Student: How can an antibody grip a surface that mixes long charged side chains with exposed backbone and small nonpolar patches? That is the problem posed by this mostly helical site on the Acetobacter CI repressor.

The target is: MKEAVVDRAIKLAGGPTELARRLNIKAPSIHSWRKIPPKRVLAVAEITGIAPWELRPDLYPTPKTLTGTLLADPQIQIEGELA

The starting Fv is: VH: EVQLVQSGAEVKKPGASVKVSCKASGYTFTSYIIYWVRQAPGQGLEWIGEIYPPNGNTNFNEKFKSRATLTVDTSTSTAYLELSSLRSEDTAVYYCARSNSFAYWGQGTLVTVSS VL: DIQMTQSPSSLSASVGDRVTITCKASQNIKEYVAWFQQKPGKAPKGLIYSSDILQSGVPSRFSGSGSGTDFTLTISSLQPEDFATYYCQQQYSDRRTFGQGTKVEIK

A model of the two together, with the target as the first chain:
């Protein structure tokens, strides 16, 4: 079954042909997607404005600043800082 | 701002070729599709084809596939439509447009084909 | 090729009227229709894509709806600057096709 975020991405791109052209693939490939393919996630995010962690939460974790904590800074990682 | 500026009007005889340019500015040229559309006098819009500038890949309306050539020059951010074997029916305003979904249009180029 | 048929071919309306233009596809195109406005002597302007998404800068009096084969463009309160010809276009297949256009005349 096709995930809802796939249909949303296609709609925001302007259709399967629009998305396929921007990704340099054929439109029938997009028709078969159940999930956004792993190698396409970042490109689809750029085209549609949907965050990578919304497209494929199994592959891209939500950054801490988006869940109510400060984004980890390598220089302050020892503090384990939370907002 | 996104701008598409097309070359000036052309007058051609039947059997000749024409090359219309579309110079883009205000955005990353290699990130967006360029479409070509024409409109004969008093008629509706007709899609000719499109090109993806990074690799030059094209897709055409079958009606034009044998006579139309789409190219780009990424160093000048310019797309080109060349239409060969012109006939009087090819008299039209030719437009370029940019993705997504034809969001931005050039000002149009009138091509007149007459004997 | 997917044919797009618009209705009506032309209409006359007064400022403030609600105007509805329809577009019918010869096959299921899901929601992948766009609408364009063209004024005489000017390039077309995108209004709506994917059936109901407004292009940036388009007044909110324009709206779209439909899925499958039947699509509608609505102008909720016609303004003098809305005198134009309107085109639908299917963007579902890789061979884009326009409707024949609908001319809107302001009384």

Tutor: It has to pair charges and replace the hydrogen bonds that water supplies. Every structure and verdict here is a computed view of the interface, not a laboratory measurement. Numbering is sequential along each chain; binder residues carry VH or VL, and the rest are the target's.

Student: Take VL Y32H/S50M. VL Tyr32 covers Ile10, Lys11, Gly14, Gly15 and Pro16, while VL Ser50 hydrogen-bonds to the Lys11 backbone. Is predicted binding better, worse or the same?

Tutor: Far worse, with no reliable pose. Histidine is smaller and more polar than tyrosine, and methionine lacks serine's hydroxyl; either could be responsible.

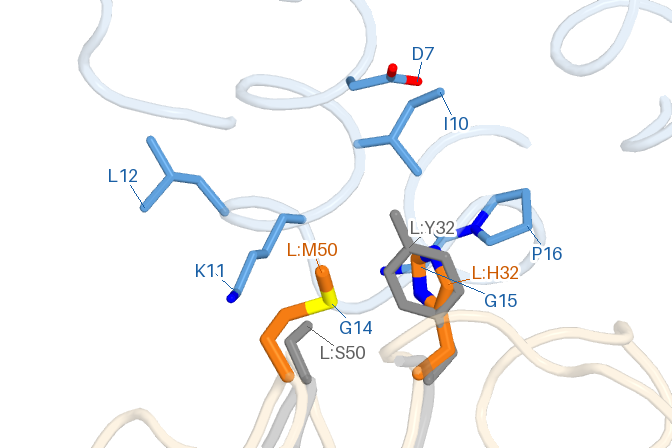
VL Y32H/S50M overlaid on the earlier pose near Ile10, Lys11 and Pro16, with old side chains gray, new ones orange and target residues blue. Throughout, dashed lines are the polar contacts of just the one model drawn; some don't hold up in repeat predictions, and the text doesn't count them.

Student: In VH Y35N/N55Q, the old residues hydrogen-bond to Glu18 and Asn24, respectively. Stronger or weaker in the model?

Tutor: Weaker. VH Gln55 still bonds to Asn24, but VH Asn35 seems too short to reach Glu18, and neighboring contacts with Arg21 and Arg22 slip.

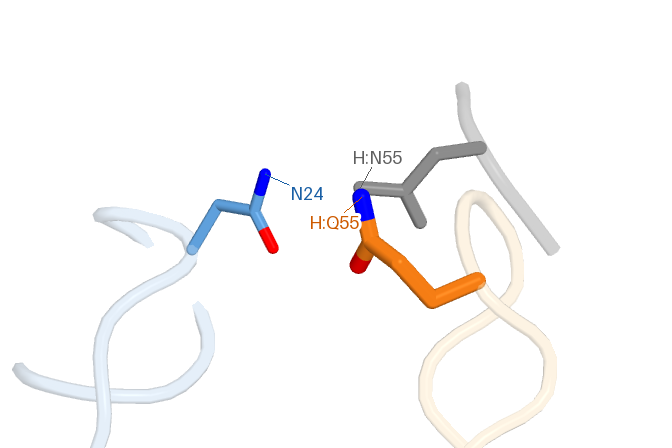
VH N55Q beside Asn24.

Student: VH N55L with VL S50Y changes the partners of Asn24 and the Lys11 backbone. Good or bad for predicted binding?

Tutor: Very bad; no dependable pose emerges. Leucine's side chain cannot hydrogen-bond, and tyrosine may be too bulky for serine's place.

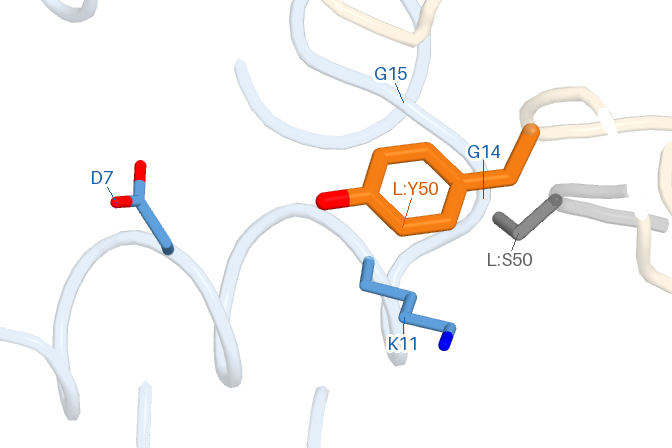
VL S50Y near Asp7, Lys11, Gly14 and Gly15.

Student: For VH I33R/E50R, VH Ile33 lies against Arg21 and Arg22, and VH Glu50 forms a salt bridge with Arg21. Would the model prefer this mutant?

Tutor: No, the working design wins by far, and the mutant has no convincing pose. Two new arginines facing the target's two probably repel them.

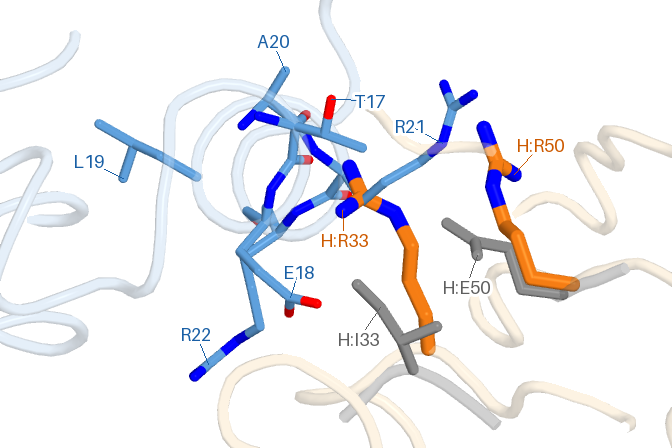
VH I33R/E50R overlaid on the earlier pose near Glu18, Arg21 and Arg22.

Student: In VH Y32L/S99T, VH Tyr32 rests on Arg22, and VH Ser99 grazes Glu18 and Arg22. Predicted gain, loss or no change?

Tutor: Loss. VH Thr99 still only grazes them, and VH Leu32 holds nothing steadily. VH Ser31 and VH Tyr52 also lose hydrogen bonds to Arg22, which may contribute.

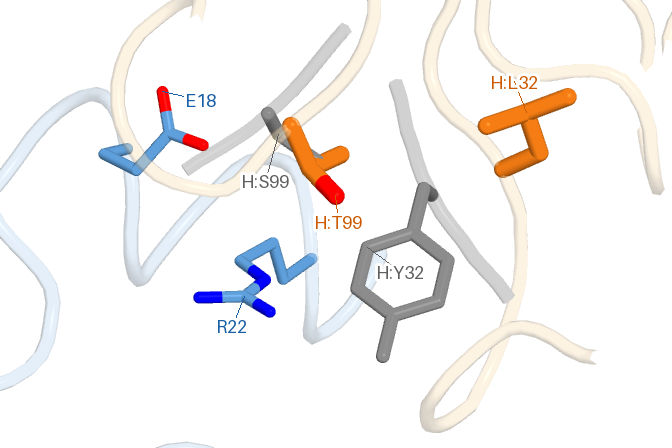
VH Y32L/S99T near Glu18 and Arg22.

Student: Consider VH Y32K/F102L with VL Y92A/S93T. VH Tyr32 meets Arg22, VH Phe102 has no steady contact, VL Tyr92 covers Pro16 and His31, and VL Ser93 brushes Thr17. Better, worse or the same, by prediction?

Tutor: Worse. VH Lys32 puts positive charge near Arg22, and VL Ala92 keeps a backbone bond to Thr17 but loses the ring's packing. Both plausibly hurt, and bonds to Asn24 and Glu18 disappear elsewhere.

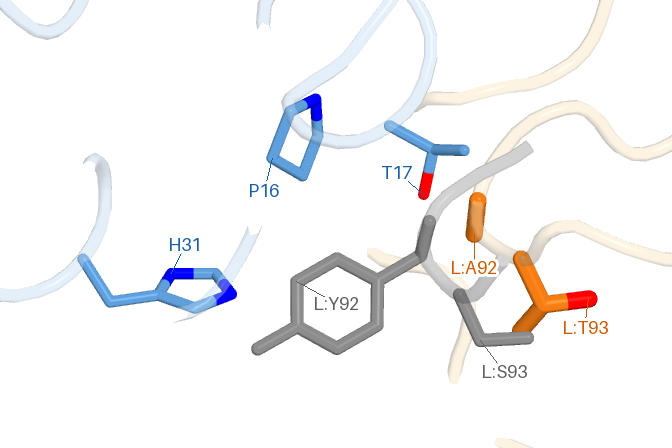
VL Y92A/S93T near Pro16, Thr17 and His31.

Student: VH I33F with VL Y32K replaces the residues lying against the arginine pair and the Ile10-to-Pro16 patch. Is binding expected to be stronger or weaker?

Tutor: Much weaker, without a trustworthy pose. Phenylalanine may crowd the arginines, or lysine may sit badly on a largely nonpolar patch beside Lys11.

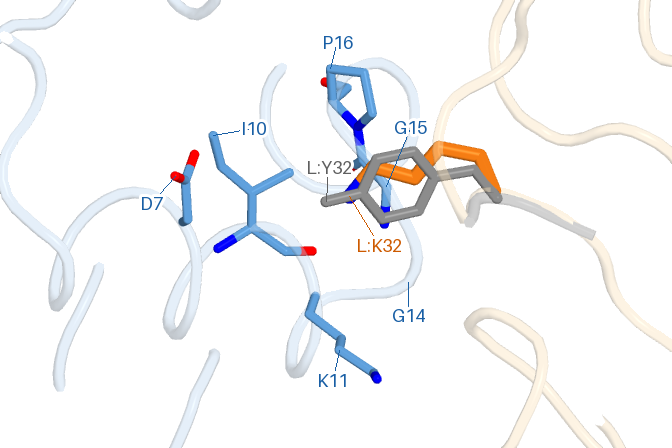
VL Y32K overlaid on the earlier pose near Ile10, Lys11 and Pro16.

Student: What about VH N100P/S101A with VL Y92W/D94E? VH Asn100 bonds to Arg22, the VH Ser101 backbone to Glu18, VL Tyr92 covers Pro16 and His31, and VL Asp94 grazes Thr17 and Arg21. Good or bad in the model?

Tutor: Neither, so the working design stays. Both VH hydrogen bonds go, but VL Trp92 preserves the ring's contacts and VL Glu94 settles against Thr17, perhaps compensating.

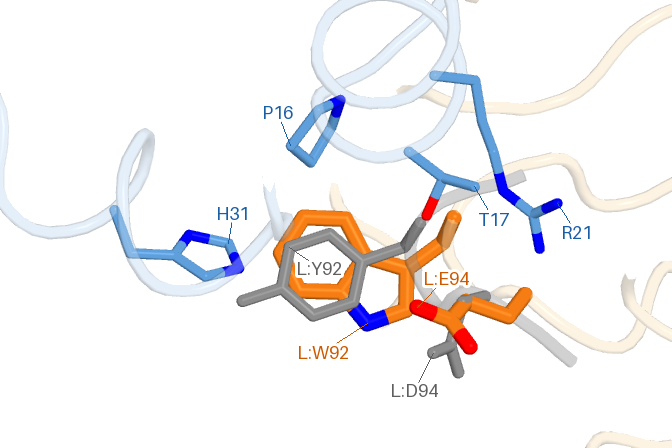
VL Y92W/D94E near Pro16, Thr17, Arg21 and His31.

Student: In VL E31Q/I53P, VL Glu31 just reaches Lys11, and VL Ile53 sits against Lys11 and Leu12. Is this mutant predicted to be preferable?

Tutor: No, it fares far worse and finds no reliable pose. Proline may distort the loop, while glutamine removes a negative charge near Lys11.

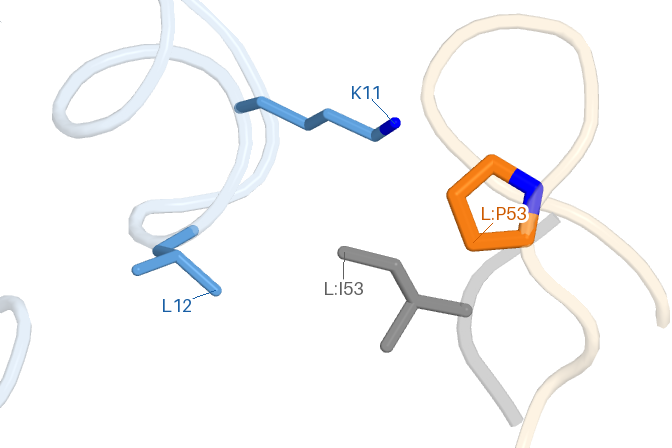
VL I53P beside Lys11 and Leu12.

Student: VH S31D with VL Y32E alters a residue whose backbone bonds to Arg22, plus the ring over Gly14 and Gly15. Computed gain, loss or no change?

Tutor: A large loss, with no credible pose. Histidine, lysine and glutamate at VL 32 all accompany this result, suggesting that the patch wants a hydrophobic ring, though each comes with another mutation.

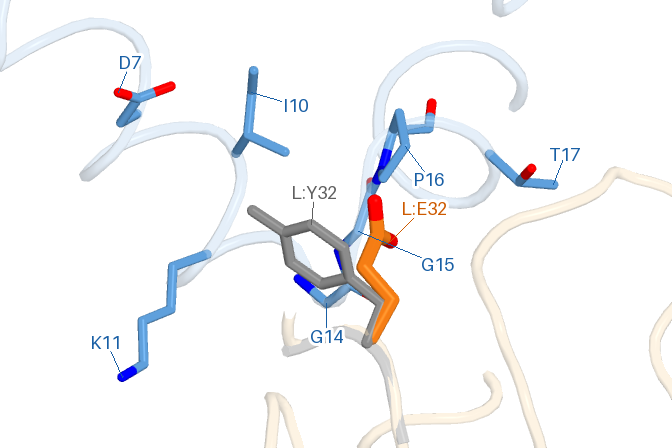
VL Y32E overlaid on the earlier pose near Lys11, Gly14, Gly15 and Pro16.

Student: For VL E31D/Y49E, VL Glu31 grazes Lys11, while framework VL Tyr49 covers Leu12 and Gly14 and bonds to the Leu12 backbone. Is the prediction better, worse or the same?

Tutor: About the same, so neither is kept. VL Glu49 loses contact, and several VH contacts with Arg22 go. A salt bridge from VL Asp31 to Lys11, with new contacts at Gly14, Thr17 and Glu18, may offset that.

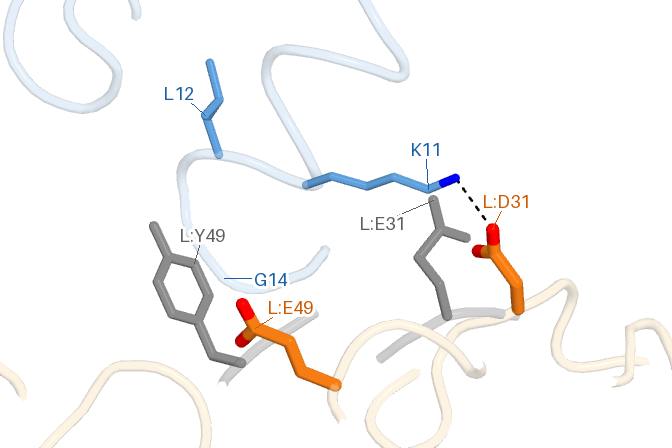
VL E31D/Y49E near Lys11, Leu12 and Gly14.

Student: Take VH S31K with VL Y32F. The serine's backbone bonds to Arg22, and the tyrosine covers the Ile10-to-Pro16 patch. Stronger or weaker, as modelled?

Tutor: Stronger, and this becomes the working design. VH Lys31 keeps the backbone bond and adds a salt bridge to Glu46. VL Phe32 covers the same patch without a hydroxyl. The bridge is a plausible reason, though neither mutation is isolated.

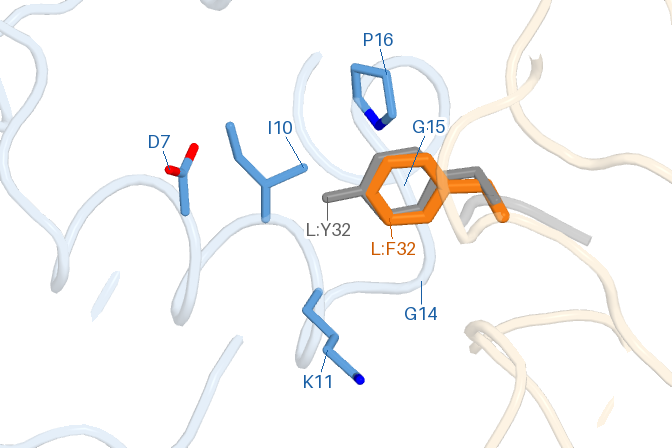
VL Y32F near Ile10, Lys11, Gly14, Gly15 and Pro16.

Student: VL E31N/F32Y changes the glutamate grazing Lys11 and restores tyrosine over that patch. Good or bad for expected binding?

Tutor: Bad. The pose shifts: VL Tyr32 now meets Pro57 and the Glu54 backbone, and VL Asn31 has no steady partner. Tyrosine fits the original pose in the starting design, so the lost charge may matter.

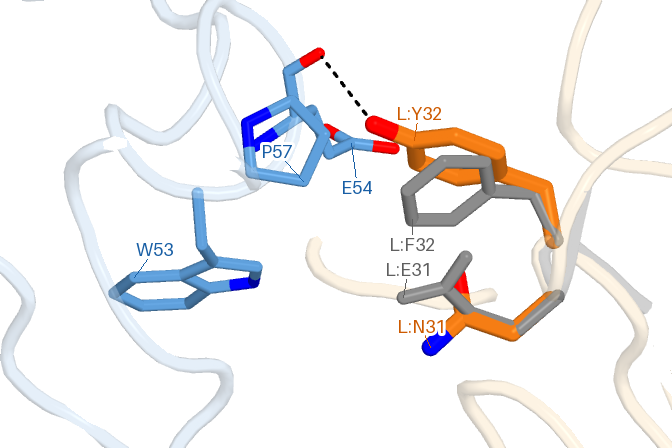
VL E31N/F32Y near Trp53, Glu54 and Pro57, with the old binder overlaid on the new pose.

Student: In VL D52W/I53V, VL Asp52 forms a salt bridge with Lys11, and VL Ile53 contacts Lys11 and Leu12. Would the model favor the mutant?

Tutor: No, it favors the working design. The binder relocates, with VL Trp52 grazing Thr62 and VL Val53 against Thr62 and Lys64. Losing the bridge may release the Lys11 anchor.

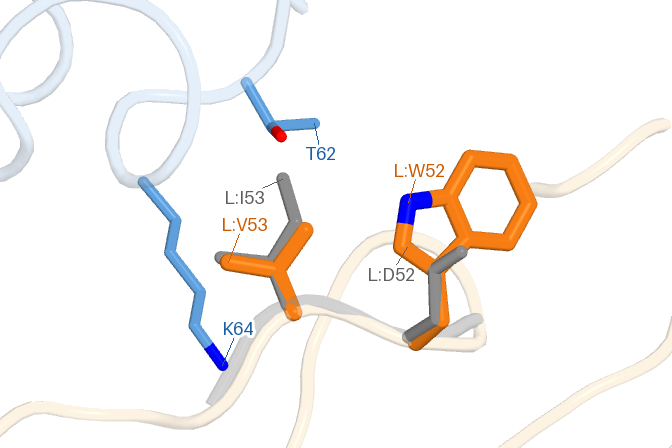
VL D52W/I53V near Thr62 and Lys64, with the old binder overlaid on the new pose.

Student: VH K31N with VL E31S replaces the lysine holding Glu46 and Arg22 and the glutamate near Lys11. Predicted gain, loss or no change?

Tutor: Loss. VH Asn31 only brushes Arg22, VL Ser31 has no steady contact, and bonds around Arg21, Arg22 and Asn24 reshuffle. That fits a useful Glu46 bridge, although two charges vanish together.

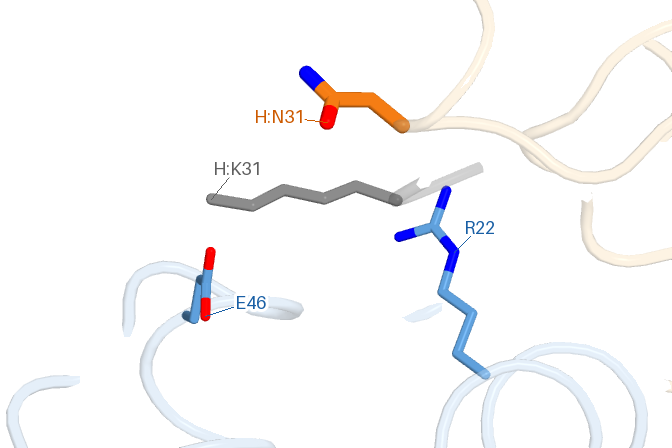
VH K31N near Arg22 and Glu46.

Student: For VH Y32H with VL D94E, the tyrosine rests on Arg22 and the aspartate grazes Thr17. Better, worse or the same in the model?

Tutor: Better, so both join the working design. The longer VL Glu94 packs against Thr17, but VH His32 hardly meets Arg22, and VL Ser93 loses a backbone bond to Thr17. These contacts don't readily explain the improvement.

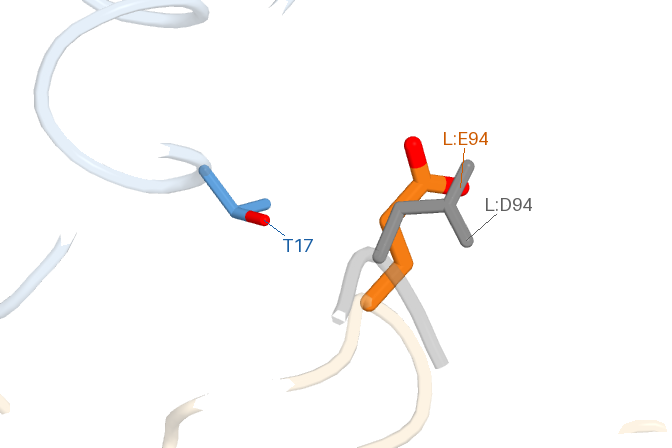
VL D94E beside Thr17.

Student: Consider VH N100P/S101A/F102M with VL Q91N. VH Asn100 bonds to Arg22, the VH Ser101 backbone to Glu18, VH Phe102 has no steady contact, and VL Gln91 skims Gly14. Stronger or weaker, by prediction?

Tutor: Stronger, and all four are kept. VL Asn91 hydrogen-bonds to Glu18 and the Gly14 backbone. VH Pro100 loses the Arg22 bond, VH Ala101 keeps its Glu18 bond, and VH Met102 stays out of contact. VL Arg96 trades its Glu18 salt bridge for a Thr17 hydrogen bond and sits near the like-charged Arg21. The asparagine's bonds may explain the gain, but it isn't tested alone.

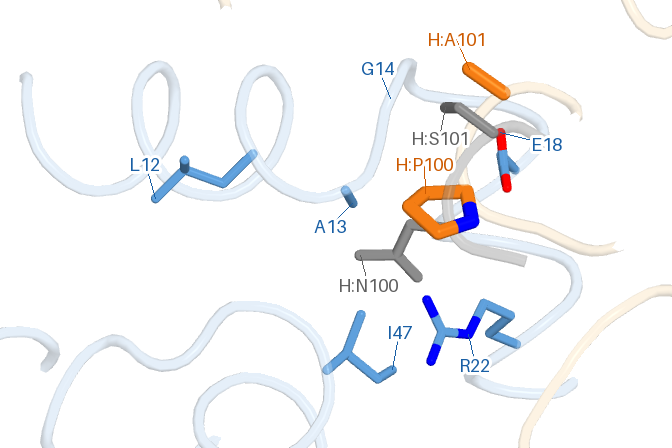
VH N100P/S101A near Ala13, Glu18 and Arg22.

Student: Take VH E50K with VL I53L/E94R/R96H. VH Glu50 pairs with Arg21, VL Ile53 contacts Lys11 and Leu12, and VL Glu94 and VL Arg96 meet Thr17. Good or bad for predicted binding?

Tutor: Very bad, with no dependable pose. Turning two acids into bases near Arg21 probably causes repulsion, echoing the mutant containing VH E50R.

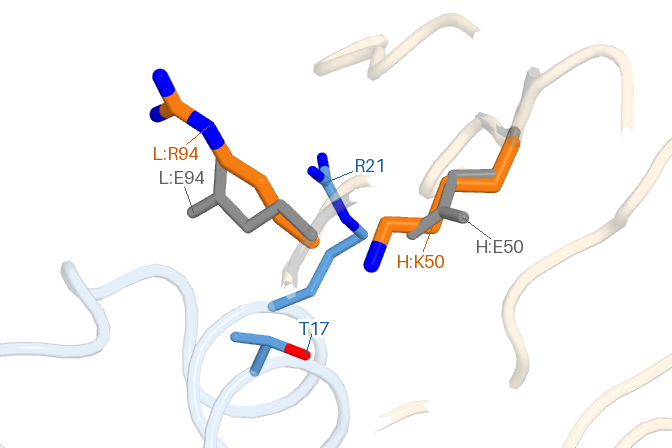
VH E50K and VL E94R overlaid on the earlier pose near Thr17 and Arg21.

Student: Which design comes out best overall?

Tutor: The one carrying VH S31K/Y32H/N100P/S101A/F102M and VL Y32F/Q91N/D94E. It is predicted to bind far better than the start, with moderate confidence in its interface.

Its sequence is: VH: EVQLVQSGAEVKKPGASVKVSCKASGYTFTKHIIYWVRQAPGQGLEWIGEIYPPNGNTNFNEKFKSRATLTVDTSTSTAYLELSSLRSEDTAVYYCARSPAMAYWGQGTLVTVSS VL: DIQMTQSPSSLSASVGDRVTITCKASQNIKEFVAWFQQKPGKAPKGLIYSSDILQSGVPSRFSGSGSGTDFTLTISSLQPEDFATYYCQQNYSERRTFGQGTKVEIK

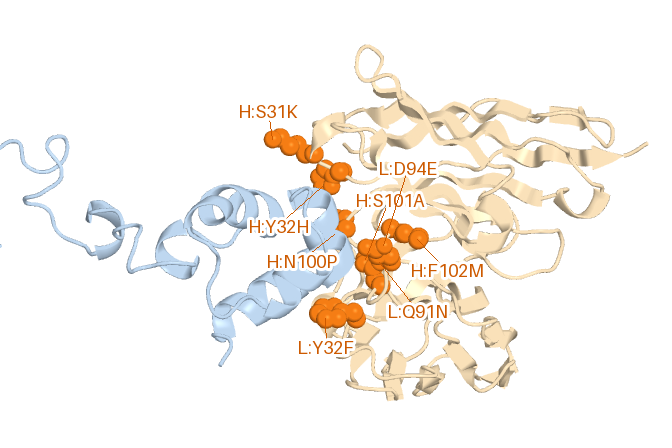
The final complex, with the target pale blue, the binder pale orange and side chains that differ from the start as orange spheres.

Student: So what does this target want from a binder?

Tutor: The predictions favor matched charges: an acid at VH 50 for Arg21, acids at VL 31 and VL 52 near Lys11, and lysine at VH 31 for Glu46. They favor hydrophobic rings at VL 32 over the Ile10-to-Pro16 patch and at VL 92 over Pro16 and His31. VH Ile33 and VH Tyr52 lie against the arginines, and VL Ile53 against Lys11 and Leu12. Hydrogen bonds come from VH Tyr35 and VL Asn91 to Glu18, VH Asn55 to Asn24, and the small VL Ser50 to the Lys11 backbone.

Since the mutations come in groups, each preference is an inference. The predictions argue against adding positive charge directly facing Arg21 or Arg22, putting charge or histidine at VL 32, enlarging VL 50, or removing the acids around Lys11.